# Fitting an antibody to a helix and loop of MIF

An asparagine stood at the heart of this site, on a helix between a glutamate and an aspartate, where both antibody chains reached it. The target was macrophage migration inhibitory factor (MIF) from Oscillospiraceae. Every structure here was predicted, and every change in binding was computed rather than measured.

The target sequence: MPYVQVRVSVPLTQEQIEKLAAETLNSIDLIPGKSAPVTMAEIIPDCNLYFGTVDGEPCAIVDVAANNSPDSTDLKAYSKHVCKALNEIAGIELGRIYIKHHANPEWHTGRMFIE

The starting antibody Fv: VH: EVQLQQSGPELVKPGASVKMSCKASGYTYTEVASHWVKQKPGQGLEWIGYILIEFGIIKYNEKFKGKATLTSDKSSSTAYMELSSLTSEDSAVYYCARGDKMAYWGQGTLVTVSA VL: DIVMTQSPATLSVTPGDRVSLSCRASQSILFELHWYRQKSHESPRLLIKYADMLASGIPSRFSGSGSGSDFTLSINSVEPEDVGVYYCQNIQRFTYTFGSGTKLEIK

H: and L: mark heavy- and light-chain residues, while target residues have no prefix. Numbering is sequential along each chain.

## L:Phe31Ser + L:Glu32Gln + L:Tyr50Phe

In CDR-L1, L:Phe31 lay against His81, Lys84 and Glu88, and L:Glu32 hydrogen-bonded to Asn26 beside Glu23. In CDR-L2, L:Tyr50 bonded to Asp29 and the Asn26 backbone. This mutant ranked far worse than the start. It could not be placed confidently, so no contacts explained why.

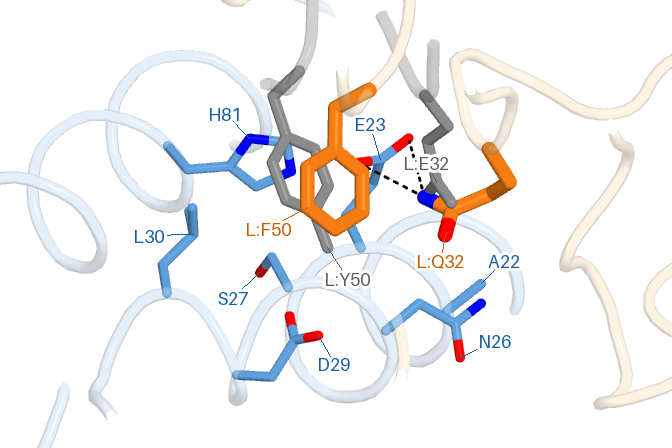
L:Tyr50Phe and L:Glu32Gln near Glu23, Asn26 and Asp29, with old side chains gray, new ones orange and target residues blue. In every panel, a dashed line is a polar contact in that particular model; a bond that most other predictions lack is treated as absent in the text.

## H:Tyr50Trp + L:Tyr50Trp + L:Asp52His

H:Tyr50, in CDR-H2, rested on Pro37, L:Tyr50 bonded to the helix, and nearby L:Asp52 formed a salt bridge with Lys84. The ranking hardly moved. Both tryptophans packed where the tyrosines had, perhaps offsetting the lost hydrogen bonds and salt bridge with their larger surfaces.

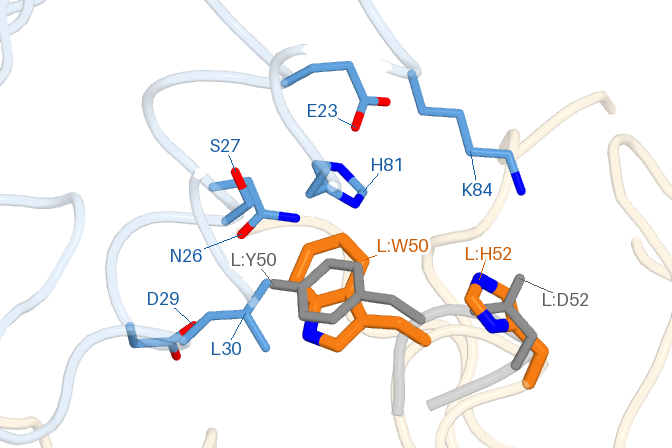
L:Tyr50Trp and L:Asp52His with Asn26, His81 and Lys84.

## H:Ala33Val + L:Tyr50Phe

H:Ala33, in CDR-H1, only grazed Ser35, while L:Tyr50 bonded to Asn26 and Asp29. The modelled interface improved, making this the best design so far. H:Val33 reached Pro37, L:Phe50 kept a ring against the helix, and H:Asp100 gained a hydrogen bond to Ser35. A closer fit to the target loop may have outweighed losing the hydroxyl.

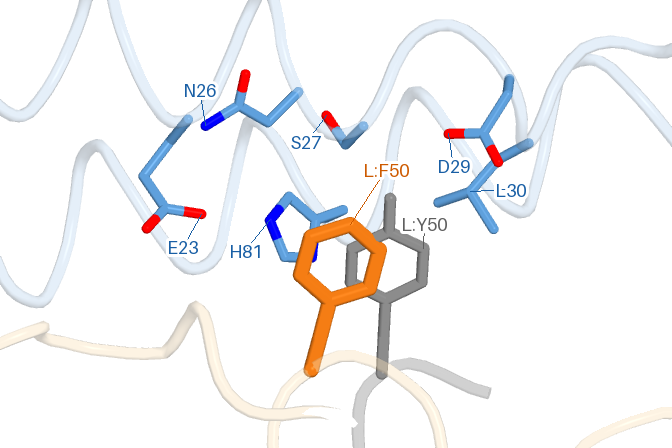
L:Tyr50Phe among Asn26, Ser27, Asp29 and His81.

## L:Phe31Gln + L:Gln92Met

L:Phe31 now touched Glu23, Lys84 and Glu88, whereas L:Gln92, in CDR-L3, had no lasting partner. The pair ranked worse. L:Gln31 merely brushed Glu23 and the methionine found nothing, so packing was probably surrendered without compensation.

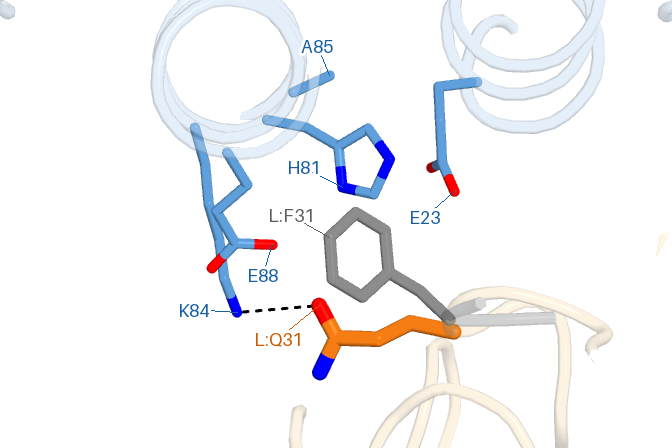
L:Phe31Gln beside Glu23, Lys84 and Glu88.

## H:Tyr50Asp + L:Phe31Tyr + L:Phe94Tyr

H:Tyr50 and CDR-L3's L:Phe94 shared Pro37, while L:Phe31 lay against Lys84 and Glu88. The modelled interface deteriorated sharply, leaving no reliable pose. A carboxylate facing nonpolar proline was one plausible cause, though it was never tested alone.

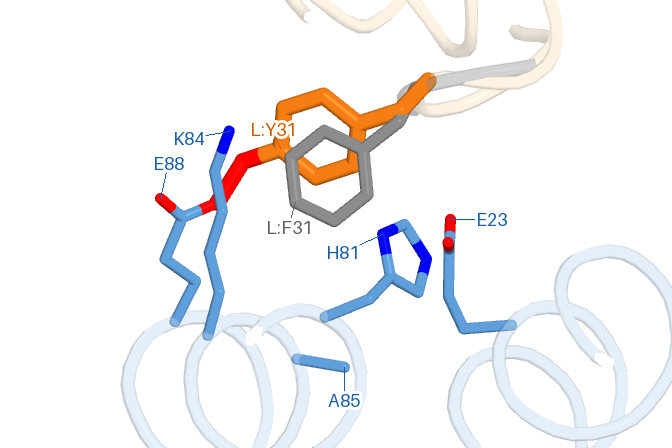
L:Phe31Tyr near Glu23, Lys84 and Glu88.

## H:Asp100Phe + L:Phe31Tyr + L:Lys49Met + L:Phe50Met

H:Asp100, in CDR-H3, bonded to Ser35 and the Ala36 backbone. L:Phe31 and L:Phe50 covered the helices, and the framework residue L:Lys49 skimmed Leu30. The result ranked far worse. With its placement uncertain, we could only suspect the loss of the aspartate's bonds or the L:Phe50 ring.

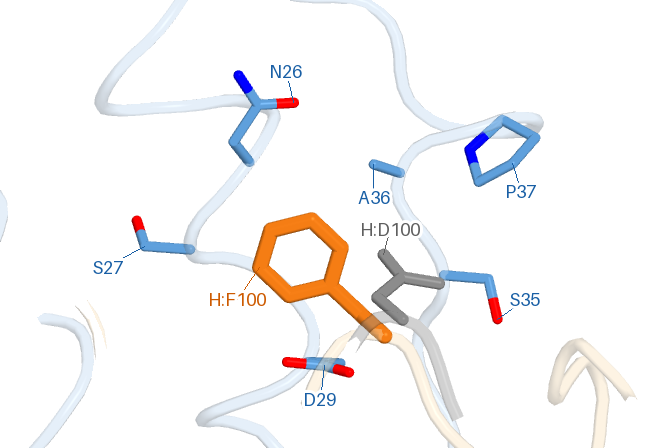
H:Asp100Phe with Asp29, Ser35 and Ala36.

## H:Tyr50Ser + L:Phe50Glu + L:Asp52Pro + L:Phe94Leu

H:Tyr50 and L:Phe94 met Pro37, L:Phe50 covered Asn26, Ser27 and His81, and L:Asp52 paired with Lys84. This combination ranked far worse and gave no trustworthy complex. Stripping aromatic surface and a salt bridge together likely removed too much support.

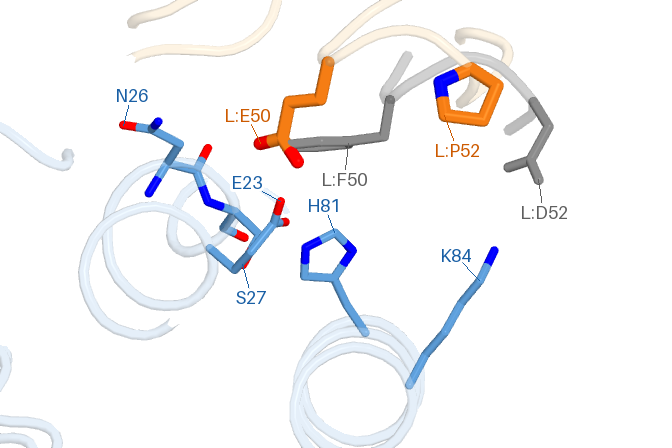
L:Phe50Glu and L:Asp52Pro near Asn26, His81 and Lys84.

## H:Tyr29Glu + H:Leu52Ile + L:Asp52Glu

H:Tyr29, in CDR-H1, lay over Pro32 and Gly33, CDR-H2's H:Leu52 touched Val38, and L:Asp52 engaged Lys84. The modelled interface deteriorated. The salt bridge survived and H:Ile52 shifted to Pro37. H:Glu29 bonded to the Gly33 backbone but left Pro32, possibly a poor exchange for ring packing.

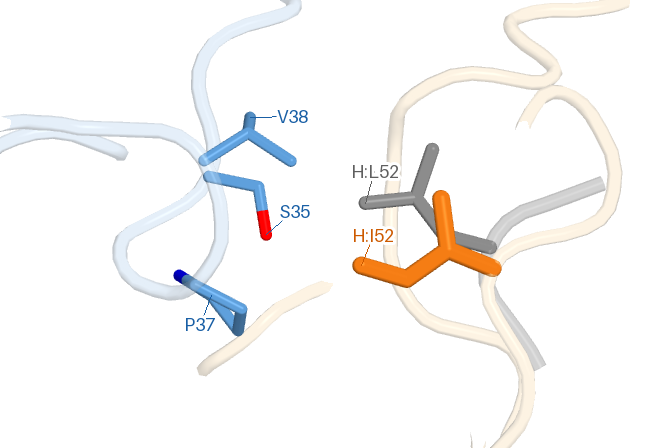
H:Leu52Ile beside Ser35, Pro37 and Val38.

## H:Tyr50Phe + L:Leu30Gly + L:Phe31Tyr

H:Tyr50 sat on Pro37, L:Leu30 on Glu23 and Ile89, and L:Phe31 on Glu23, Lys84 and Glu88. The mutant ranked worse, although H:Phe50 kept Pro37 and L:Tyr31 bonded to Glu88. Glycine had no side chain to replace the leucine's packing, which may explain the decline.

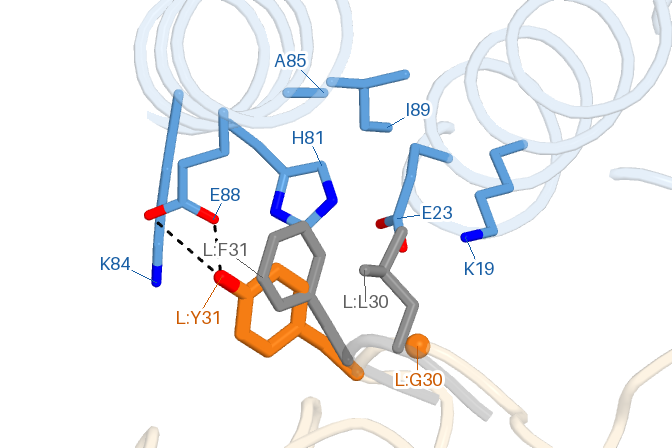
L:Phe31Tyr and L:Leu30Gly with Glu23, Glu88 and Ile89.

## L:Leu30Ser + L:Glu32Gln + L:Gln92Phe

Consider the surroundings of Glu23: greasy L:Leu30 touched it, and L:Glu32 held a like charge nearby. L:Gln92 remained unengaged. With these substitutions the modelled interface improved, and all were carried forward. L:Ser30 and L:Gln32 hydrogen-bonded to Glu23, the glutamine retained Asn26, and L:Phe92 found Ala22. Replacing repulsion with neutral donors probably helped, as may the added packing.

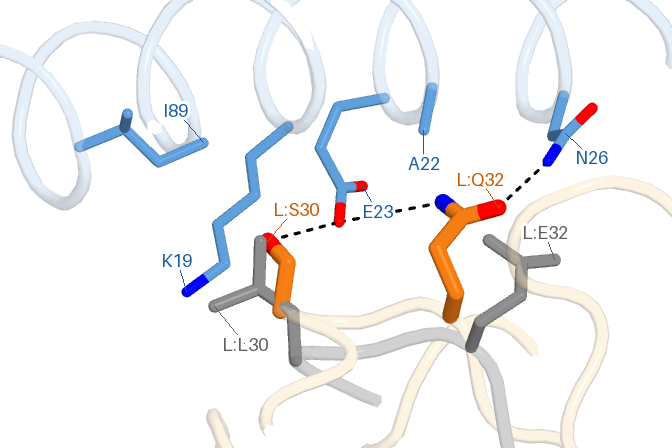
L:Glu32Gln and L:Leu30Ser around Lys19, Glu23 and Asn26.

## H:Gly99Glu + H:Lys101Ser + L:Phe31Ser + L:Met53Ile

In CDR-H3, H:Gly99 grazed Asp29 and H:Lys101 formed a salt bridge with it. L:Phe31 spanned Glu23, His81, Lys84 and Glu88, and CDR-L2's L:Met53 touched Leu30. This mutant ranked better and became the best design so far.

L:Ser31 added a side-chain bond to Glu23, H:Ser101 bonded to Asp29, and L:Lys49 took over the salt bridge. L:Ile53 stayed on Leu30. Together these contacts apparently outweighed placing negative H:Glu99 near Asp29.

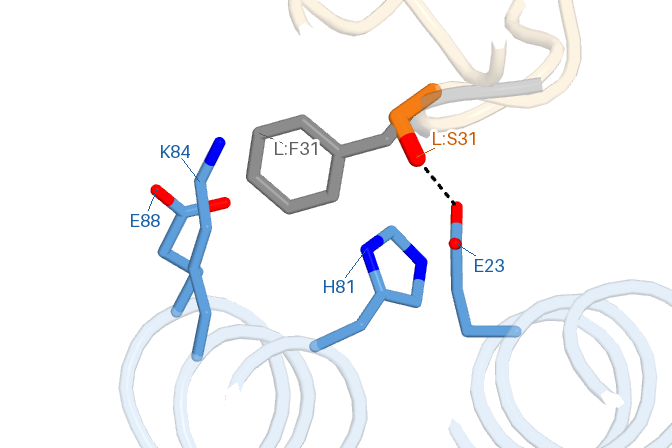
L:Phe31Ser with Glu23, His81, Lys84 and Glu88.

## H:Tyr50His + L:Ser30Ile + L:Phe50Leu

H:Tyr50 covered Pro37, L:Ser30 bonded to Glu23, and L:Phe50 stretched along the helix. Here the modelled interface deteriorated. Histidine scarcely reached Pro37, isoleucine traded the hydrogen bond for contact with Ile89, and leucine lost Asn26 and Asp29. Any of these could have contributed.

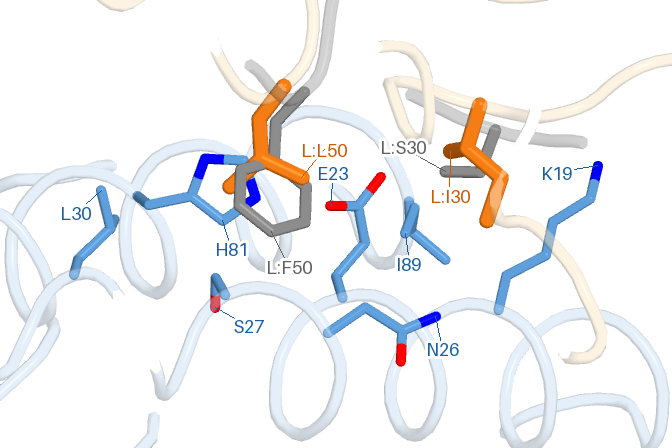
L:Phe50Leu and L:Ser30Ile near Glu23, Asn26 and Ile89.

## H:Val33Pro + L:Tyr96Phe

H:Val33 leaned on Pro37, while L:Tyr96, in CDR-L3, made no stable contact. The mutant ranked about level and was not kept. H:Pro33 left Pro37 and L:Phe96 stayed unengaged, but new bonds from the antibody backbone to Ser35 and Asn26 may have compensated.

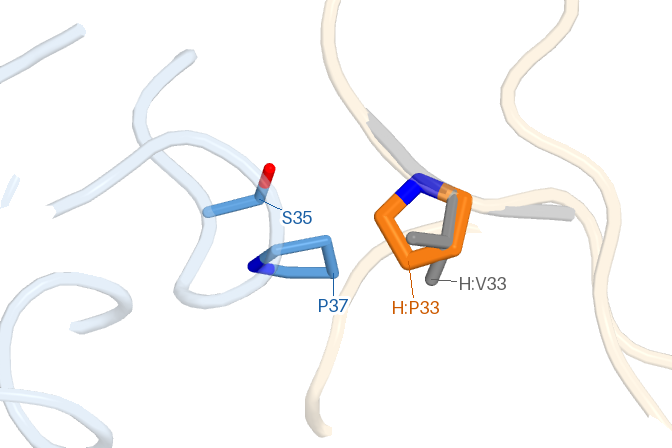
H:Val33Pro beside Ser35 and Pro37.

## H:Tyr29Leu + H:Tyr50Met + L:Lys49His + L:Arg93Tyr

H:Tyr29 and H:Tyr50 rested on Pro32 and Pro37 respectively. L:Lys49 paired with Asp29, and CDR-L3's L:Arg93 with Glu18. These substitutions ranked worse. Methionine kept Pro37, histidine touched Leu30 and L:Tyr93 bonded to Glu18. However, both salt bridges vanished and H:Leu29 disengaged, probably at a net cost.

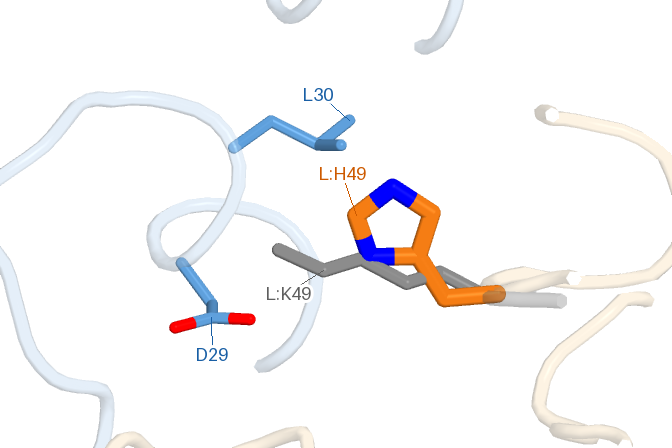
L:Lys49His with Asp29 and Leu30.

## L:Ser31Gly + L:Phe92Val

L:Ser31 held Glu23 through backbone and side chain, and L:Phe92 covered Ala22. The modelled interface deteriorated greatly. Glycine hardly met Glu23, valine missed Ala22, and neighboring L:Ser28 and L:Ser30 lost their bonds to Lys19 and Glu23. The disturbance seemed to spread along CDR-L1.

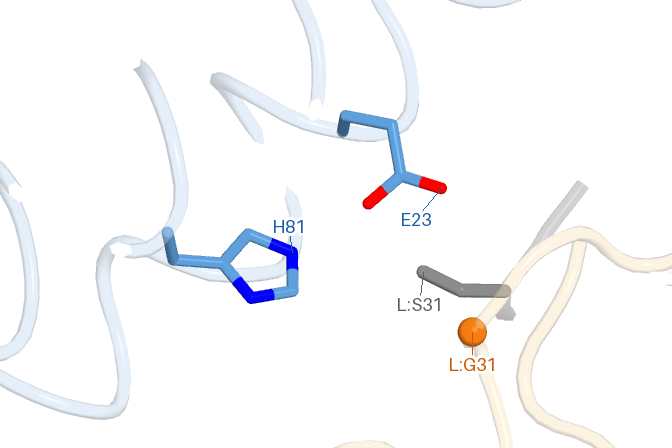
L:Ser31Gly near Glu23 and His81.

## L:Ser31Arg + L:Ile91Ala + L:Phe94Glu

L:Ser31 bonded to Glu23, while in CDR-L3, L:Ile91 brushed Asn26 and L:Phe94 lay on Ala36. The ranking was essentially unchanged, so the best design so far stood. L:Arg31 kept the backbone bond and paired with Glu88, and L:Ala91's backbone bonded to Asn26. These gains perhaps balanced repulsion from Lys84 and the lost Ala36 contact.

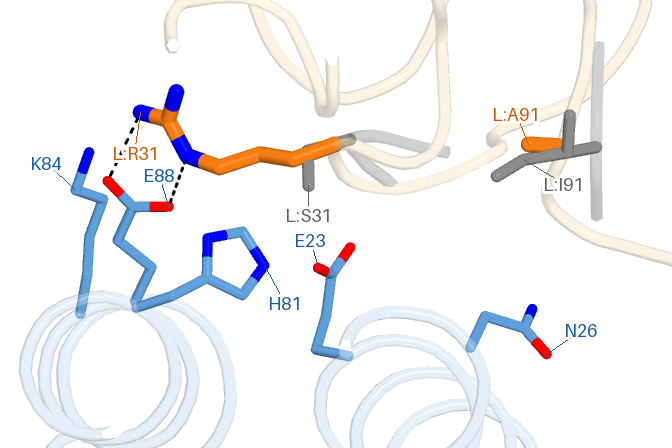
L:Ser31Arg and L:Ile91Ala with Glu23, Asn26, Lys84 and Glu88.

## H:Asp100His + L:Ser28Tyr + L:Ser31Lys

H:Asp100 linked Asp29, Ser35 and Ala36, while L:Ser28 bonded to Lys19 and L:Ser31 to Glu23. This mutant ranked far worse. Histidine bonded to Asp29 but abandoned Ser35 and Ala36, and H:Ser101 lost its bonds too. L:Tyr28 merely lay against Lys19, and L:Lys31 approached positive Lys84. The broken CDR-H3 network was a likely contributor.

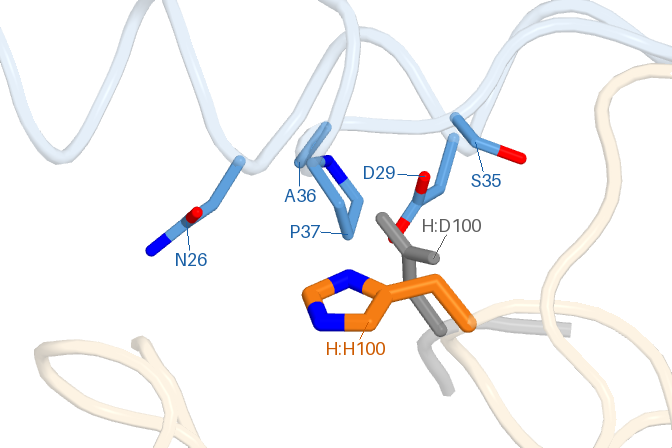
H:Asp100His among Asp29, Ser35, Ala36 and Pro37.

## H:Tyr29Arg + H:Leu52Tyr

H:Tyr29 covered Pro32 and Gly33, and H:Leu52 touched Pro37 and Val38. The mutant ranked about the same and was set aside. Arginine only skimmed Gly33, tyrosine settled on Ser35 and Val38, and backbone bonds were lost at Asp29 but gained at Asn26. The contacts did not clearly explain this tolerance.

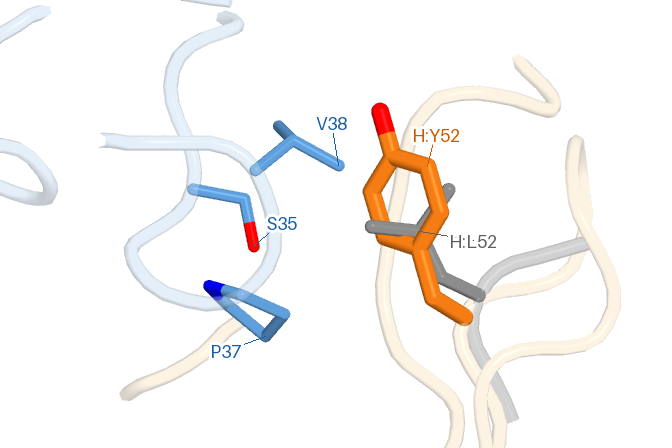
H:Leu52Tyr beside Ser35, Pro37 and Val38.

## The resulting design

The overall best combined H:Ala33Val + H:Gly99Glu + H:Lys101Ser + L:Leu30Ser + L:Phe31Ser + L:Glu32Gln + L:Tyr50Phe + L:Met53Ile + L:Gln92Phe. It ranked far better than the start, with a confidently predicted interface.

Its sequence: VH: EVQLQQSGPELVKPGASVKMSCKASGYTYTEVVSHWVKQKPGQGLEWIGYILIEFGIIKYNEKFKGKATLTSDKSSSTAYMELSSLTSEDSAVYYCAREDSMAYWGQGTLVTVSA VL: DIVMTQSPATLSVTPGDRVSLSCRASQSISSQLHWYRQKSHESPRLLIKFADILASGIPSRFSGSGSGSDFTLSINSVEPEDVGVYYCQNIFRFTYTFGSGTKLEIK

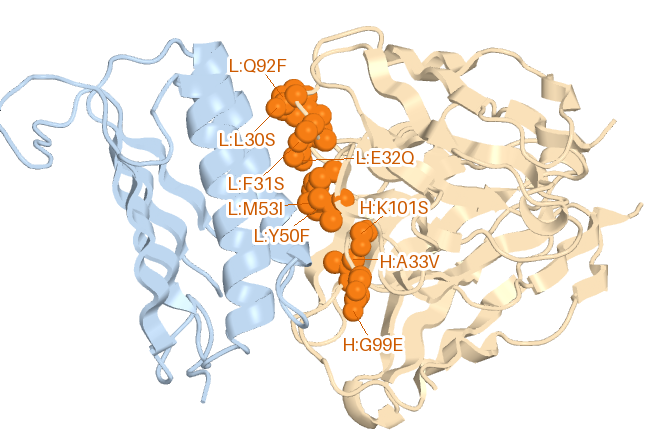
The final complex, with MIF pale blue, the antibody pale orange and side chains differing from the start as orange spheres.

## What this target wanted

Because substitutions always came in groups, each preference remained an inference. Around Glu23 and Asn26, the predictions favored neutral hydrogen-bond donors: L:Ser30, L:Ser31 and L:Gln32. From Asp29 to Ala36, they favored the polar network of H:Asp100 and H:Ser101, even with like charges nearby. Salt bridges from L:Lys49, L:Asp52 and L:Arg93 complemented Asp29, Lys84 and Glu18.

For packing, they favored aromatic rings, with L:Phe50 along the helix, L:Phe92 on Ala22 and H:Tyr50 on Pro37. They argued against glycine at L:30 or L:31, bulky rings at H:100, small polar residues at H:50 and nonaromatic ones at L:50. Above all, they favored giving up packing only where new contacts replaced it.